Researcher: The target is beta-phosphoglucomutase from Eubacteriales: MRKAVLFDMDGVITDTERFYVDGMLDLLKRNGIHLEPTDLQEFFGSPLLHNCTVLQARYHLAKTPQECMDEVVTYRDQQIQIGGLQPMDGVLELIRELHDADVKMAVASSSTMDNIVHNMETLGIKGCFKALVSGAECEHGKPAPDVYLKAAKEISMKPEECVVIEDAYNGVIAAKTAGMYCHAYVPPQAYRQDVSLADDVITSYRDVTVEDILANH

The starting design is a 94-residue minibinder: MEELKKQRKEVLELYDNGELDEYAYEMLSEFSSSVGEAAVNGVKLTEEDIEFIREFLDFWADYFDPDNPADAGAVQKVKNAQNLIDWLDDKLNQ

Structure prediction before any mutation:
Amino acid sequence: MRKAVLFDMDGVITDTERFYVDGMLDLLKRNGIHLEPTDLQEFFGSPLLHNCTVLQARYHLAKTPQECMDEVVTYRDQQIQIGGLQPMDGVLELIRELHDADVKMAVASSSTMDNIVHNMETLGIKGCFKALVSGAECEHGKPAPDVYLKAAKEISMKPEECVVIEDAYNGVIAAKTAGMYCHAYVPPQAYRQDVSLADDVITSYRDVTVEDILANH
Amino acid sequence: MEELKKQRKEVLELYDNGELDEYAYEMLSEFSSSVGEAAVNGVKLTEEDIEFIREFLDFWADYFDPDNPADAGAVQKVKNAQNLIDWLDDKLNQ
């Protein structure tokens, strides 16, 4: 059995990708174009400015790509203020179960330390983590393994004693390069990323136990 | 390294013929994936191998325009690969 879980934050703990999709739909709707989330799947995982450039050209929007991006970001910020920061389905329950089982946990995220701390406090789970690690403070960002290696060191664990939960190509590369077992989190509504280098796939946190997460394979 | 050298040869041939634009993003993606797989699989890279990869990344960094929104995805792929190669280089030289 492995002894520790290292969590990515965005798309693993926090449900932040949804706001960008909804923001793009809102932008298009305000310009008379009515699409479904499935019509935007080609844009998942790409930089927002790139996506807005494609949308602007494809639908002949009067605003510039930058202006379109600004509107999507404004929508995201407004929705976060209205609805609050939302966790991924079942993740809070899993984190609390791991904590109750005395499993060591850390957050390893490309976000700033301030954002990591704020989000973990807002979700009421900061106390469950032995360490919070910002990749922005590391010498090399993902897909370099720095953030995961630092997280393991801060919780006094060897890489082979850790599992990582990740949703992104760069994060899977970082975890595997660090010498860690990697669960790819692919919920039903997720955009497609190439996570084929991960060791296995979780499609719902409600379908896995503490033992499943930590199992040696 | 034979695969990366083959990829570079193909890219430079297309570039010299003025035909690269149509294939550039796909070929960068293939290169980036090859570097990522080498790192994950623990492939031992020599100092010469690292320099080859950096020179090829420098080609891509010059080819795509960071101020052009249409190139944003490619620019990010180059940056991500640079992060990984920088880590590998530091590990090799320490």
């Amino acid at each position: 059995m492995r002894k520790a879980v290292l969590f990515d934050m965005d798309g693993v703990i926090t449900d932040t990708e949804r706001f960008y999709v909804d923001g793009m739909l809102d932008l298009l709707k305000r310009n008379g174009i009515h699409l479904e989330p499935t019509d935007l799947q080609e844009f998942f995982g790409s930089p927002l400015l790139h996506n807005c450039t494609v949308l602007q050209a494809r639908y002949h929007l009067a605003k510039t790509p930058q202006e379109c991006m600004d509107e999507v970001v404004t929508y995201r910020d407004q929705q976060i203020q209205i609805g609050g920061l939302q966790p991924m389905d079942g993740v809070l329950e899993l984190i609390r179960e791991l904590h109750d089982a005395d499993v060591k946990m850390a957050v390893a995220s490309s976000s700033t330390m301030d954002n990591i701390v704020h989000n973990m406090e807002t979700l009421g789970i900061k106390g469950c983590f032995k360490a919070l690690v910002s990749g922005a403070e590391c010498e090399h960002g993902k897909p370099a393994p720095d953030v995961y290696l630092k997280a393991a060191k801060e919780i006094s664990m060897k890489p082979e004693e850790c599992v990582v939960i990740e949703d992104a190509y760069n994060g899977v590369i970082a975890a595997k390069t660090a010498g860690m077992y990697c669960h790819a989190y692919v919920p039903p509504q997720a955009y497609r990323q190439d996570v084929s280098l991960a060791d296995d796939v979780i499609t719902s946190y409600r379908d896995v136990t503490v033992e499943d997460i930590l199992a040696n394979h | 390294m034979e695969e990366l050298k083959k990829q570079r040869k193909e890219v430079l041939e297309l570039y010299d013929n003025g035909e690269l634009d149509e294939y550039a993003y796909e070929m960068l993606s293939e290169f980036s994936s090859s570097v990522g797989e080498a790192a994950v699989n623990g492939v031992k890279l020599t100092e010469e191998d690292i320099e080859f990869i950096r020179e090829f990344l420098d080609f891509w960094a010059d080819y795509f325009d960071p101020d052009n929104p249409a190139d944003a995805g490619a620019v990010q792929k180059v940056k991500n690969a640079q992060n990984l190669i920088d880590w590998l280089d530091d590990k090799l030289n320490q």

Where do they meet?

Modeller: Nothing here is measured: the structures and all effects on binding are model predictions. The binder's fourth helix follows a target loop, with N80 and L84 against target P143, and N83 against G141. Binder W87 rests on target H140, A144, P145 and T177, while binder D90 hydrogen-bonds to H140, close to the like charge of target E139. From the second helix, V40 contacts target I173 and K176, and E37 contacts L197.

Researcher: Binder A70 grazes target T53, and D86 grazes target H140. If I only want gains in binding, does A70K+D86M qualify?

Modeller: It doesn't; predicted binding falls sharply. No reliable complex emerges, and the loss of such light contacts hardly explains why.

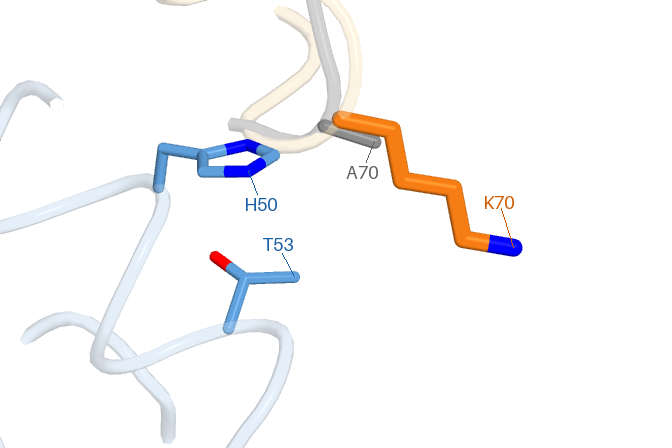
Binder A70K near target H50 and T53, overlaid on the earlier pose, with the old side chain gray, the new one orange and target residues blue. Dashes in these pictures mark polar contacts in a single prediction; the text counts only contacts that most of the models share.

Researcher: Binder R8 has no lasting target contact, and N80 lies against target P143. Could R8Q+N80D cost the binder some grip?

Modeller: No, the predicted grip tightens, making this the running best. D80 keeps P143 and adds a hydrogen bond to target N170, while Q8 stays uninvolved. A carboxylate is a good acceptor for an asparagine amide, so that bond is a plausible cause, though neither substitution appears alone.

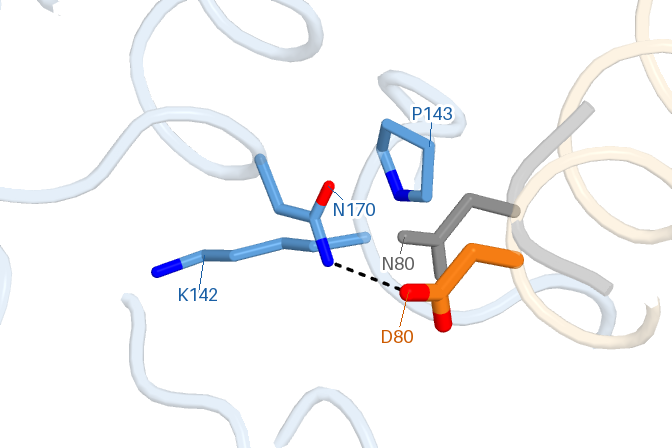
Binder N80D with target K142, P143 and N170.

Researcher: Binder V40 sits against target I173 and K176, and D86 brushes target H140. Does V40D+D86S make the binder less sticky?

Modeller: Yes, far less sticky in the prediction, with no dependable pose. Putting a charge against isoleucine may be costly, since it sheds water without a good replacement, but D86S could contribute too.

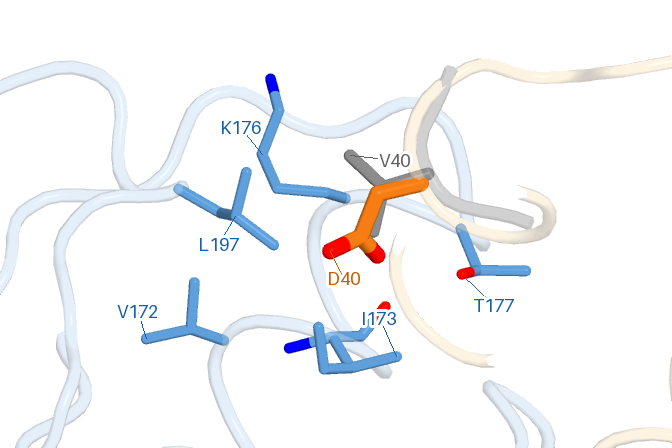
Binder V40D, overlaid on the earlier pose, with target V172, I173, K176, T177 and L197.

Researcher: Binder Y25 skims target S46 and H50, and E37 skims L197. D80 contacts target P143 and bonds to N170, and D90 bonds to H140. Would ordering Y25M+E37Q+D80N+D90A give me a better binder?

Modeller: No, a much worse one is predicted, and its placement is uncertain. Both hydrogen-bonding aspartates go at once, which may matter, but blame can't be divided among these substitutions.

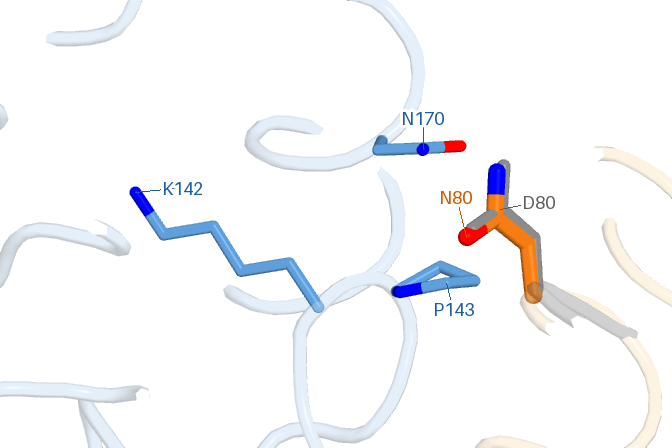
Binder D80N, overlaid on the earlier pose, with target K142, P143 and N170.

Researcher: Binder A72 has no regular partner, and D90 bonds to target H140 beside E139. Does A72F+D90S count as an improvement?

Modeller: It doesn't; predicted binding is about flat, so the running best stands. F72 reaches target L49, and binder E37 settles against L197. S90 removes the charge repulsion but loses the hydrogen bond, so gains and losses may cancel.

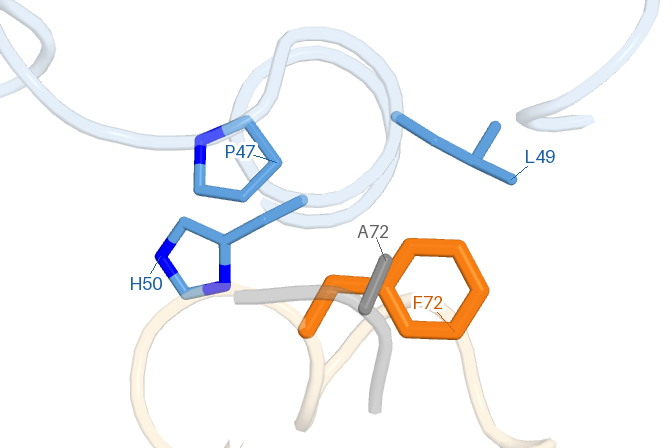
Binder A72F with target P47, L49 and H50.

Researcher: Binder A38 makes no consistent contact, and G73 just reaches target P47 and H50. Could A38L+G73S loosen the grip?

Modeller: No, the computed grip tightens, and this becomes the running best. The contacts don't explain it: neither new residue holds the target steadily, binder P69 leaves target L49, and W87 leaves target L149. Replacing a helical glycine may steady the binder, but that is a guess.

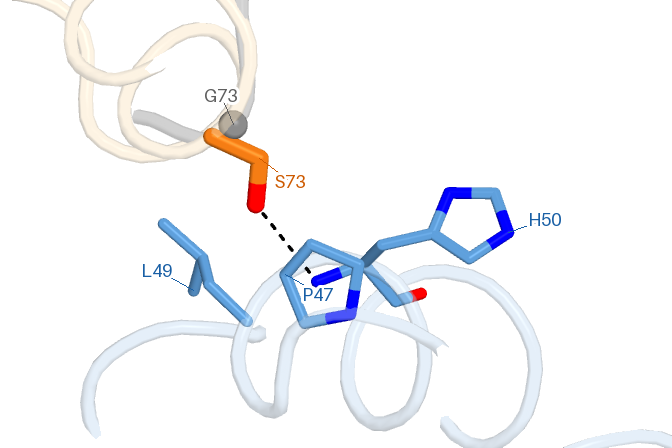
Binder G73S with target P47, L49 and H50.

Researcher: Binder E37 rests on target L197, while D58 has no steady partner. Is the E37K+D58S mutant less sticky?

Modeller: No, it is predicted to be about equally sticky, and isn't kept. K37 only brushes L197, and S58 stays uninvolved. A leucine neighbour offers no charge pairing, which may be why the reversal is tolerated.

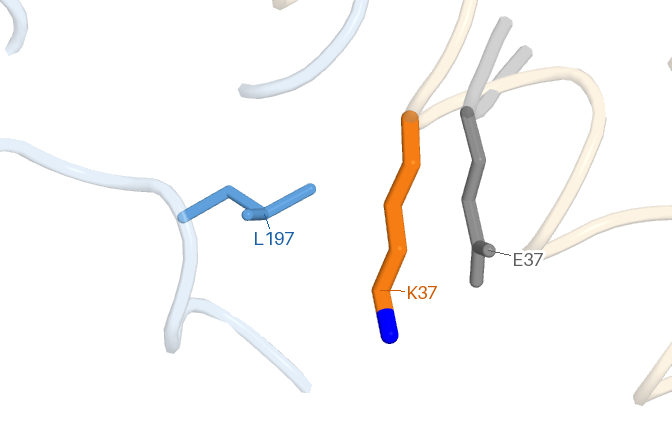
Binder E37K with target L197.

Researcher: Binder A39 contacts target T177, L84 contacts P143, D86 grazes H140, and S73 has no firm contact. Would A39P+S73P+L84I+D86N be a better binder to order?

Modeller: No, a far worse one by prediction, without a trustworthy pose. Proline lacks the backbone hydrogen that a helix needs, so it could distort both interface helices, though the other substitutions may share responsibility.

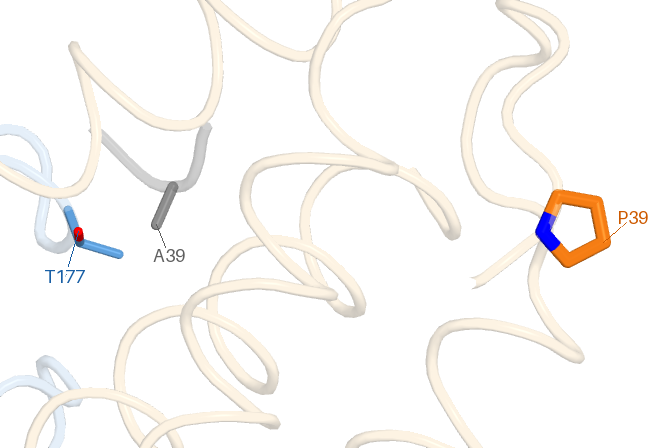
Binder A39P, overlaid on the earlier pose, with target T177.

Researcher: Binder G36 lightly touches target Y169 and I173, L84 lies on P143, and Y25 and S73 have no stable partners. Does Y25W+G36A+S73E+L84W qualify as a gain?

Modeller: It doesn't; predicted binding drops steeply, and no convincing complex forms. Extra bulk at binder positions 36 and 84 could crowd the interface, but neither is isolated.

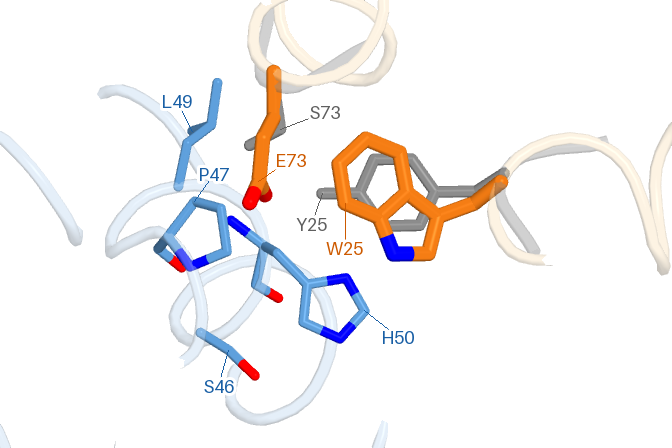
Binder S73E and Y25W, overlaid on the earlier pose, with target S46, P47, L49 and H50.

Researcher: Binder S73 lacks a steady contact, and D90 bonds to target H140 near the negative E139. Could S73V+D90R cost some grip?

Modeller: Yes, the modelled grip loosens greatly. Yet R90 keeps a bond to H140 and forms salt bridges with target E139 and D146. V73 meets target H50 and binder W87 regains L149, while binder N83 loses target G141. That loss might signal a shifted helix, but the contacts give no clear explanation. Attractive charge pairs don't guarantee a better design.

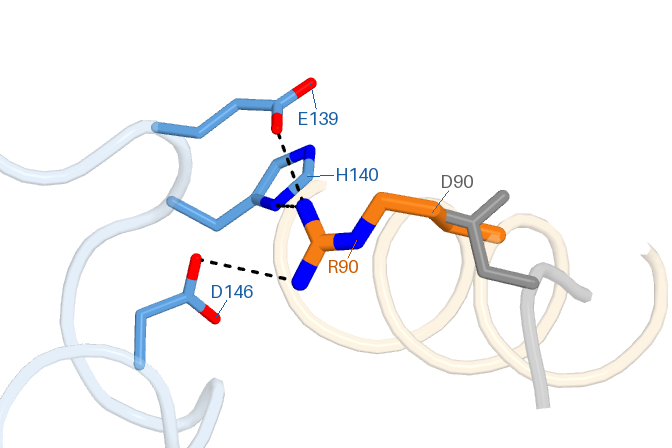
Binder D90R with target E139, H140 and D146.

Researcher: Binder S33 grazes target Y169, and D90 has its bond to target H140. Does S33N+D90S reduce stickiness?

Modeller: No, predicted stickiness is about the same, and the running best stays. N33 hydrogen-bonds to Y169, while S90 merely brushes H140. Both mutants containing D90S come out level, suggesting that the aspartate's bond is dispensable or offset by repulsion from E139.

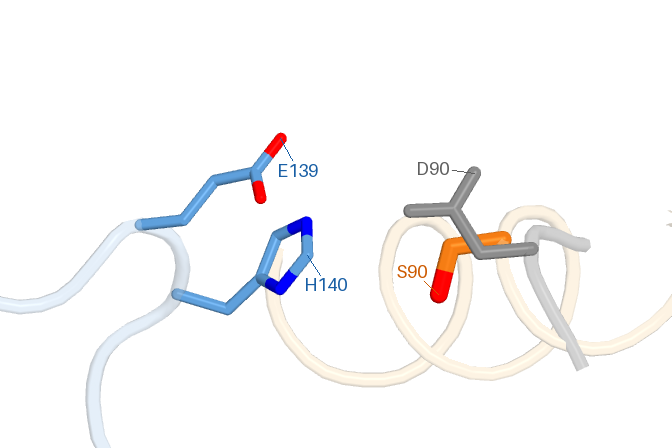
Binder D90S with target E139 and H140.

Researcher: Binder S33 is in light contact with target Y169, and V40 nestles against I173 and K176. Would ordering S33F+V40Q get me something better?

Modeller: No, the prediction is much worse, with no settled pose. Glutamine is longer and more polar than valine and may suit that patch poorly, although the bulky F33 could also interfere.

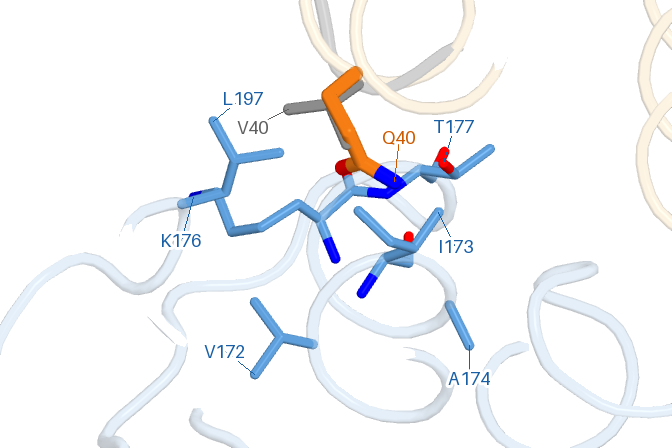
Binder V40Q, overlaid on the earlier pose, with target V172, I173, A174, K176, T177 and L197.

Researcher: Binder D21, K44, R54 and Q82 all lack lasting target contacts. Does D21P+K44E+R54K+Q82K make the cut?

Modeller: It does; predicted binding goes up, and this is now the running best. None of the new residues engages the target steadily, but binder N83 gains a hydrogen bond to the backbone of target K142. The effect is presumably indirect, perhaps a small adjustment of the fold, and no single substitution can take the credit.

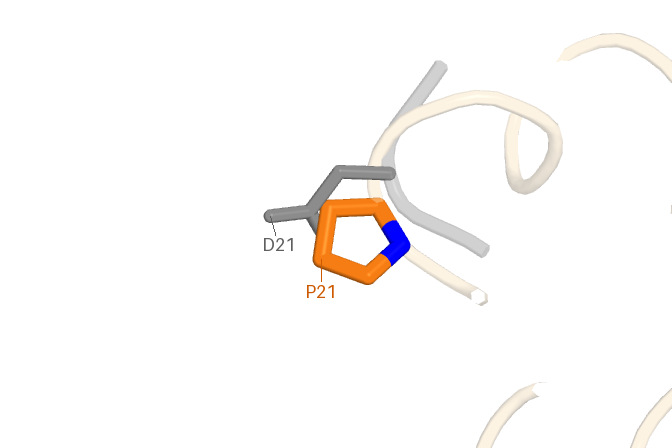
Binder D21P, with no target residue close enough to be drawn.

Researcher: Binder V40 contacts target I173 and K176, and A70 skims target L49. Could V40L+A70V weaken the hold?

Modeller: Yes, the predicted hold weakens greatly. L40 keeps K176 but trades I173 for L197. V70 has no steady contact, and binder P69 loses target Q66. Leucine is still nonpolar, so if position 40 is responsible, shape probably matters as well as hydrophobicity.

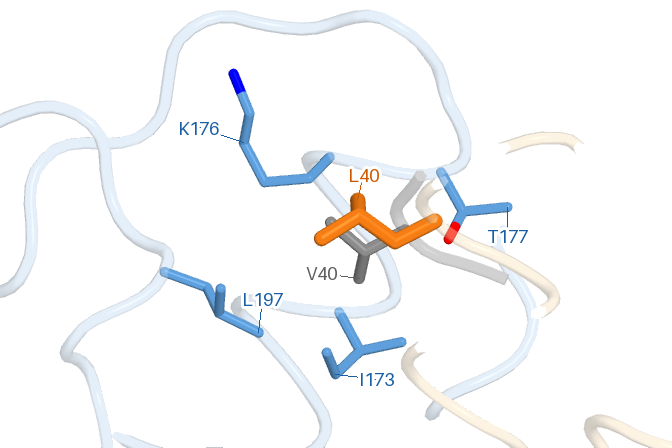
Binder V40L with target I173, K176, T177 and L197.

Researcher: Binder S33 and A70 brush target Y169 and L49, respectively. V40 rests on target I173 and K176, and N83 contacts G141 and bonds to the K142 backbone. Is S33L+V40S+A70F+N83D less sticky?

Modeller: Yes, far less sticky as modelled. S40 loses I173, and D83 shifts to target H140, giving up the backbone bond. Aspartate lacks asparagine's amide donor, which could explain that. L33 grazes Y169 and L197, F70 meets target R58, and binder A72 gains a backbone hydrogen bond to target H50. Binder P69 moves from target Q66 to A57, E37 gains L197, and S73 and D90 lose their packing on P47 and H140. The new contacts apparently don't repay the lost ones.

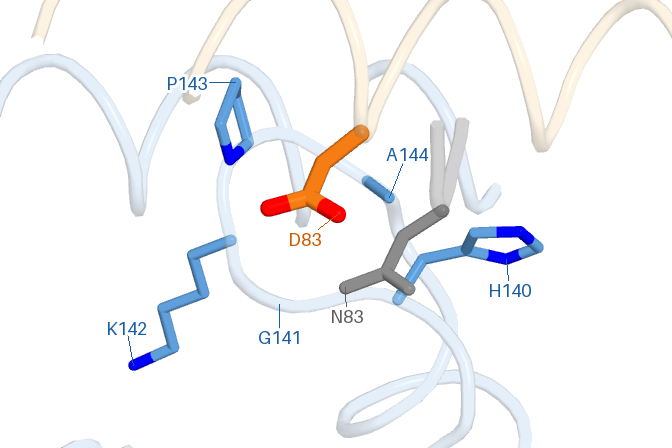
Binder N83D with target H140, G141, K142, P143 and A144.

Researcher: Binder E22 and D62 have no regular partners, S32 grazes target Y169, and A70 grazes L49. Would E22P+S32V+D62N+A70E be the better order?

Modeller: No, an equivalent binder is predicted, so it isn't kept. V32 still grazes Y169, and the other new residues make no lasting contact. Binder Q76 picks up target P47 as S73 loses it, and P69 leaves target Q66. These peripheral contacts seem exchangeable.

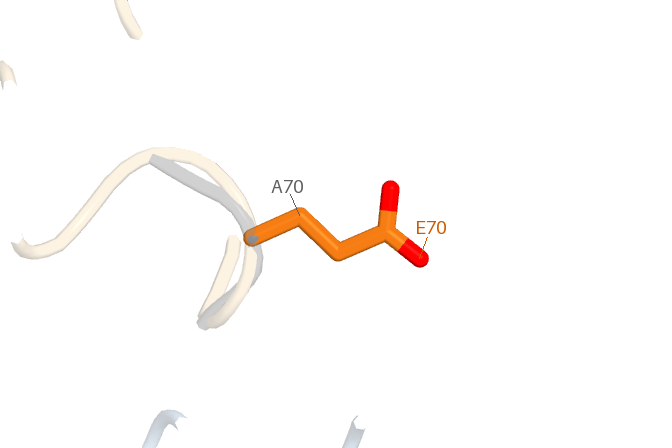
Binder A70E, with the old binder laid onto the new pose and no target residue close enough to be drawn.

Researcher: Which design is best overall?

Modeller: The one carrying R8Q+N80D, A38L+G73S and D21P+K44E+R54K+Q82K. It has a confidently modelled interface and is predicted to bind far better than the start: MEELKKQQKEVLELYDNGELPEYAYEMLSEFSSSVGELAVNGVELTEEDIEFIKEFLDFWADYFDPDNPADASAVQKVKDAKNLIDWLDDKLNQ

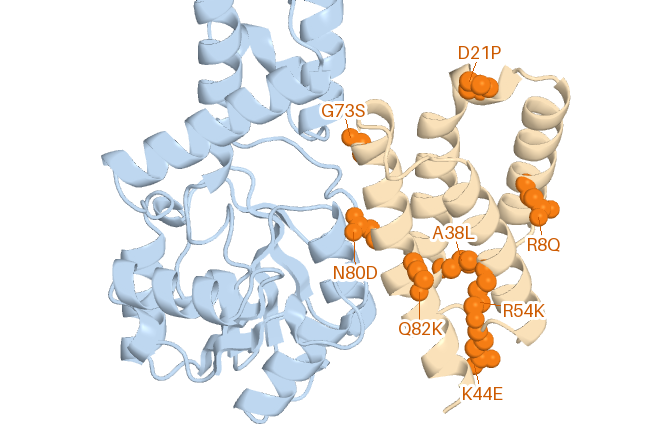
The final complex, target pale blue and binder pale orange, with side chains that differ from the start as orange spheres.

Researcher: What does this target want from a binder?

Modeller: The predictions favor a helix running along target H140 to P145. Binder W87 supplies a broad aromatic face, L84 a nonpolar contact with target P143, N83 an amide for the K142 backbone, and D80 an acceptor for N170. W87 is never varied, so its importance is inferred from contacts alone.

On the second helix, they favor small A39 against target T177 and compact, nonpolar V40 against I173 and K176. Every mutant replacing V40 fares far worse, though each carries other substitutions. Binder position 90 accepts aspartate or serine, and 37 accepts glutamate or lysine.

With the same caution about combined substitutions, the predictions argue against prolines at binder positions 39 and 73, extra bulk at 36 and 84, and adding salt bridges or peripheral contacts at the expense of the central packing.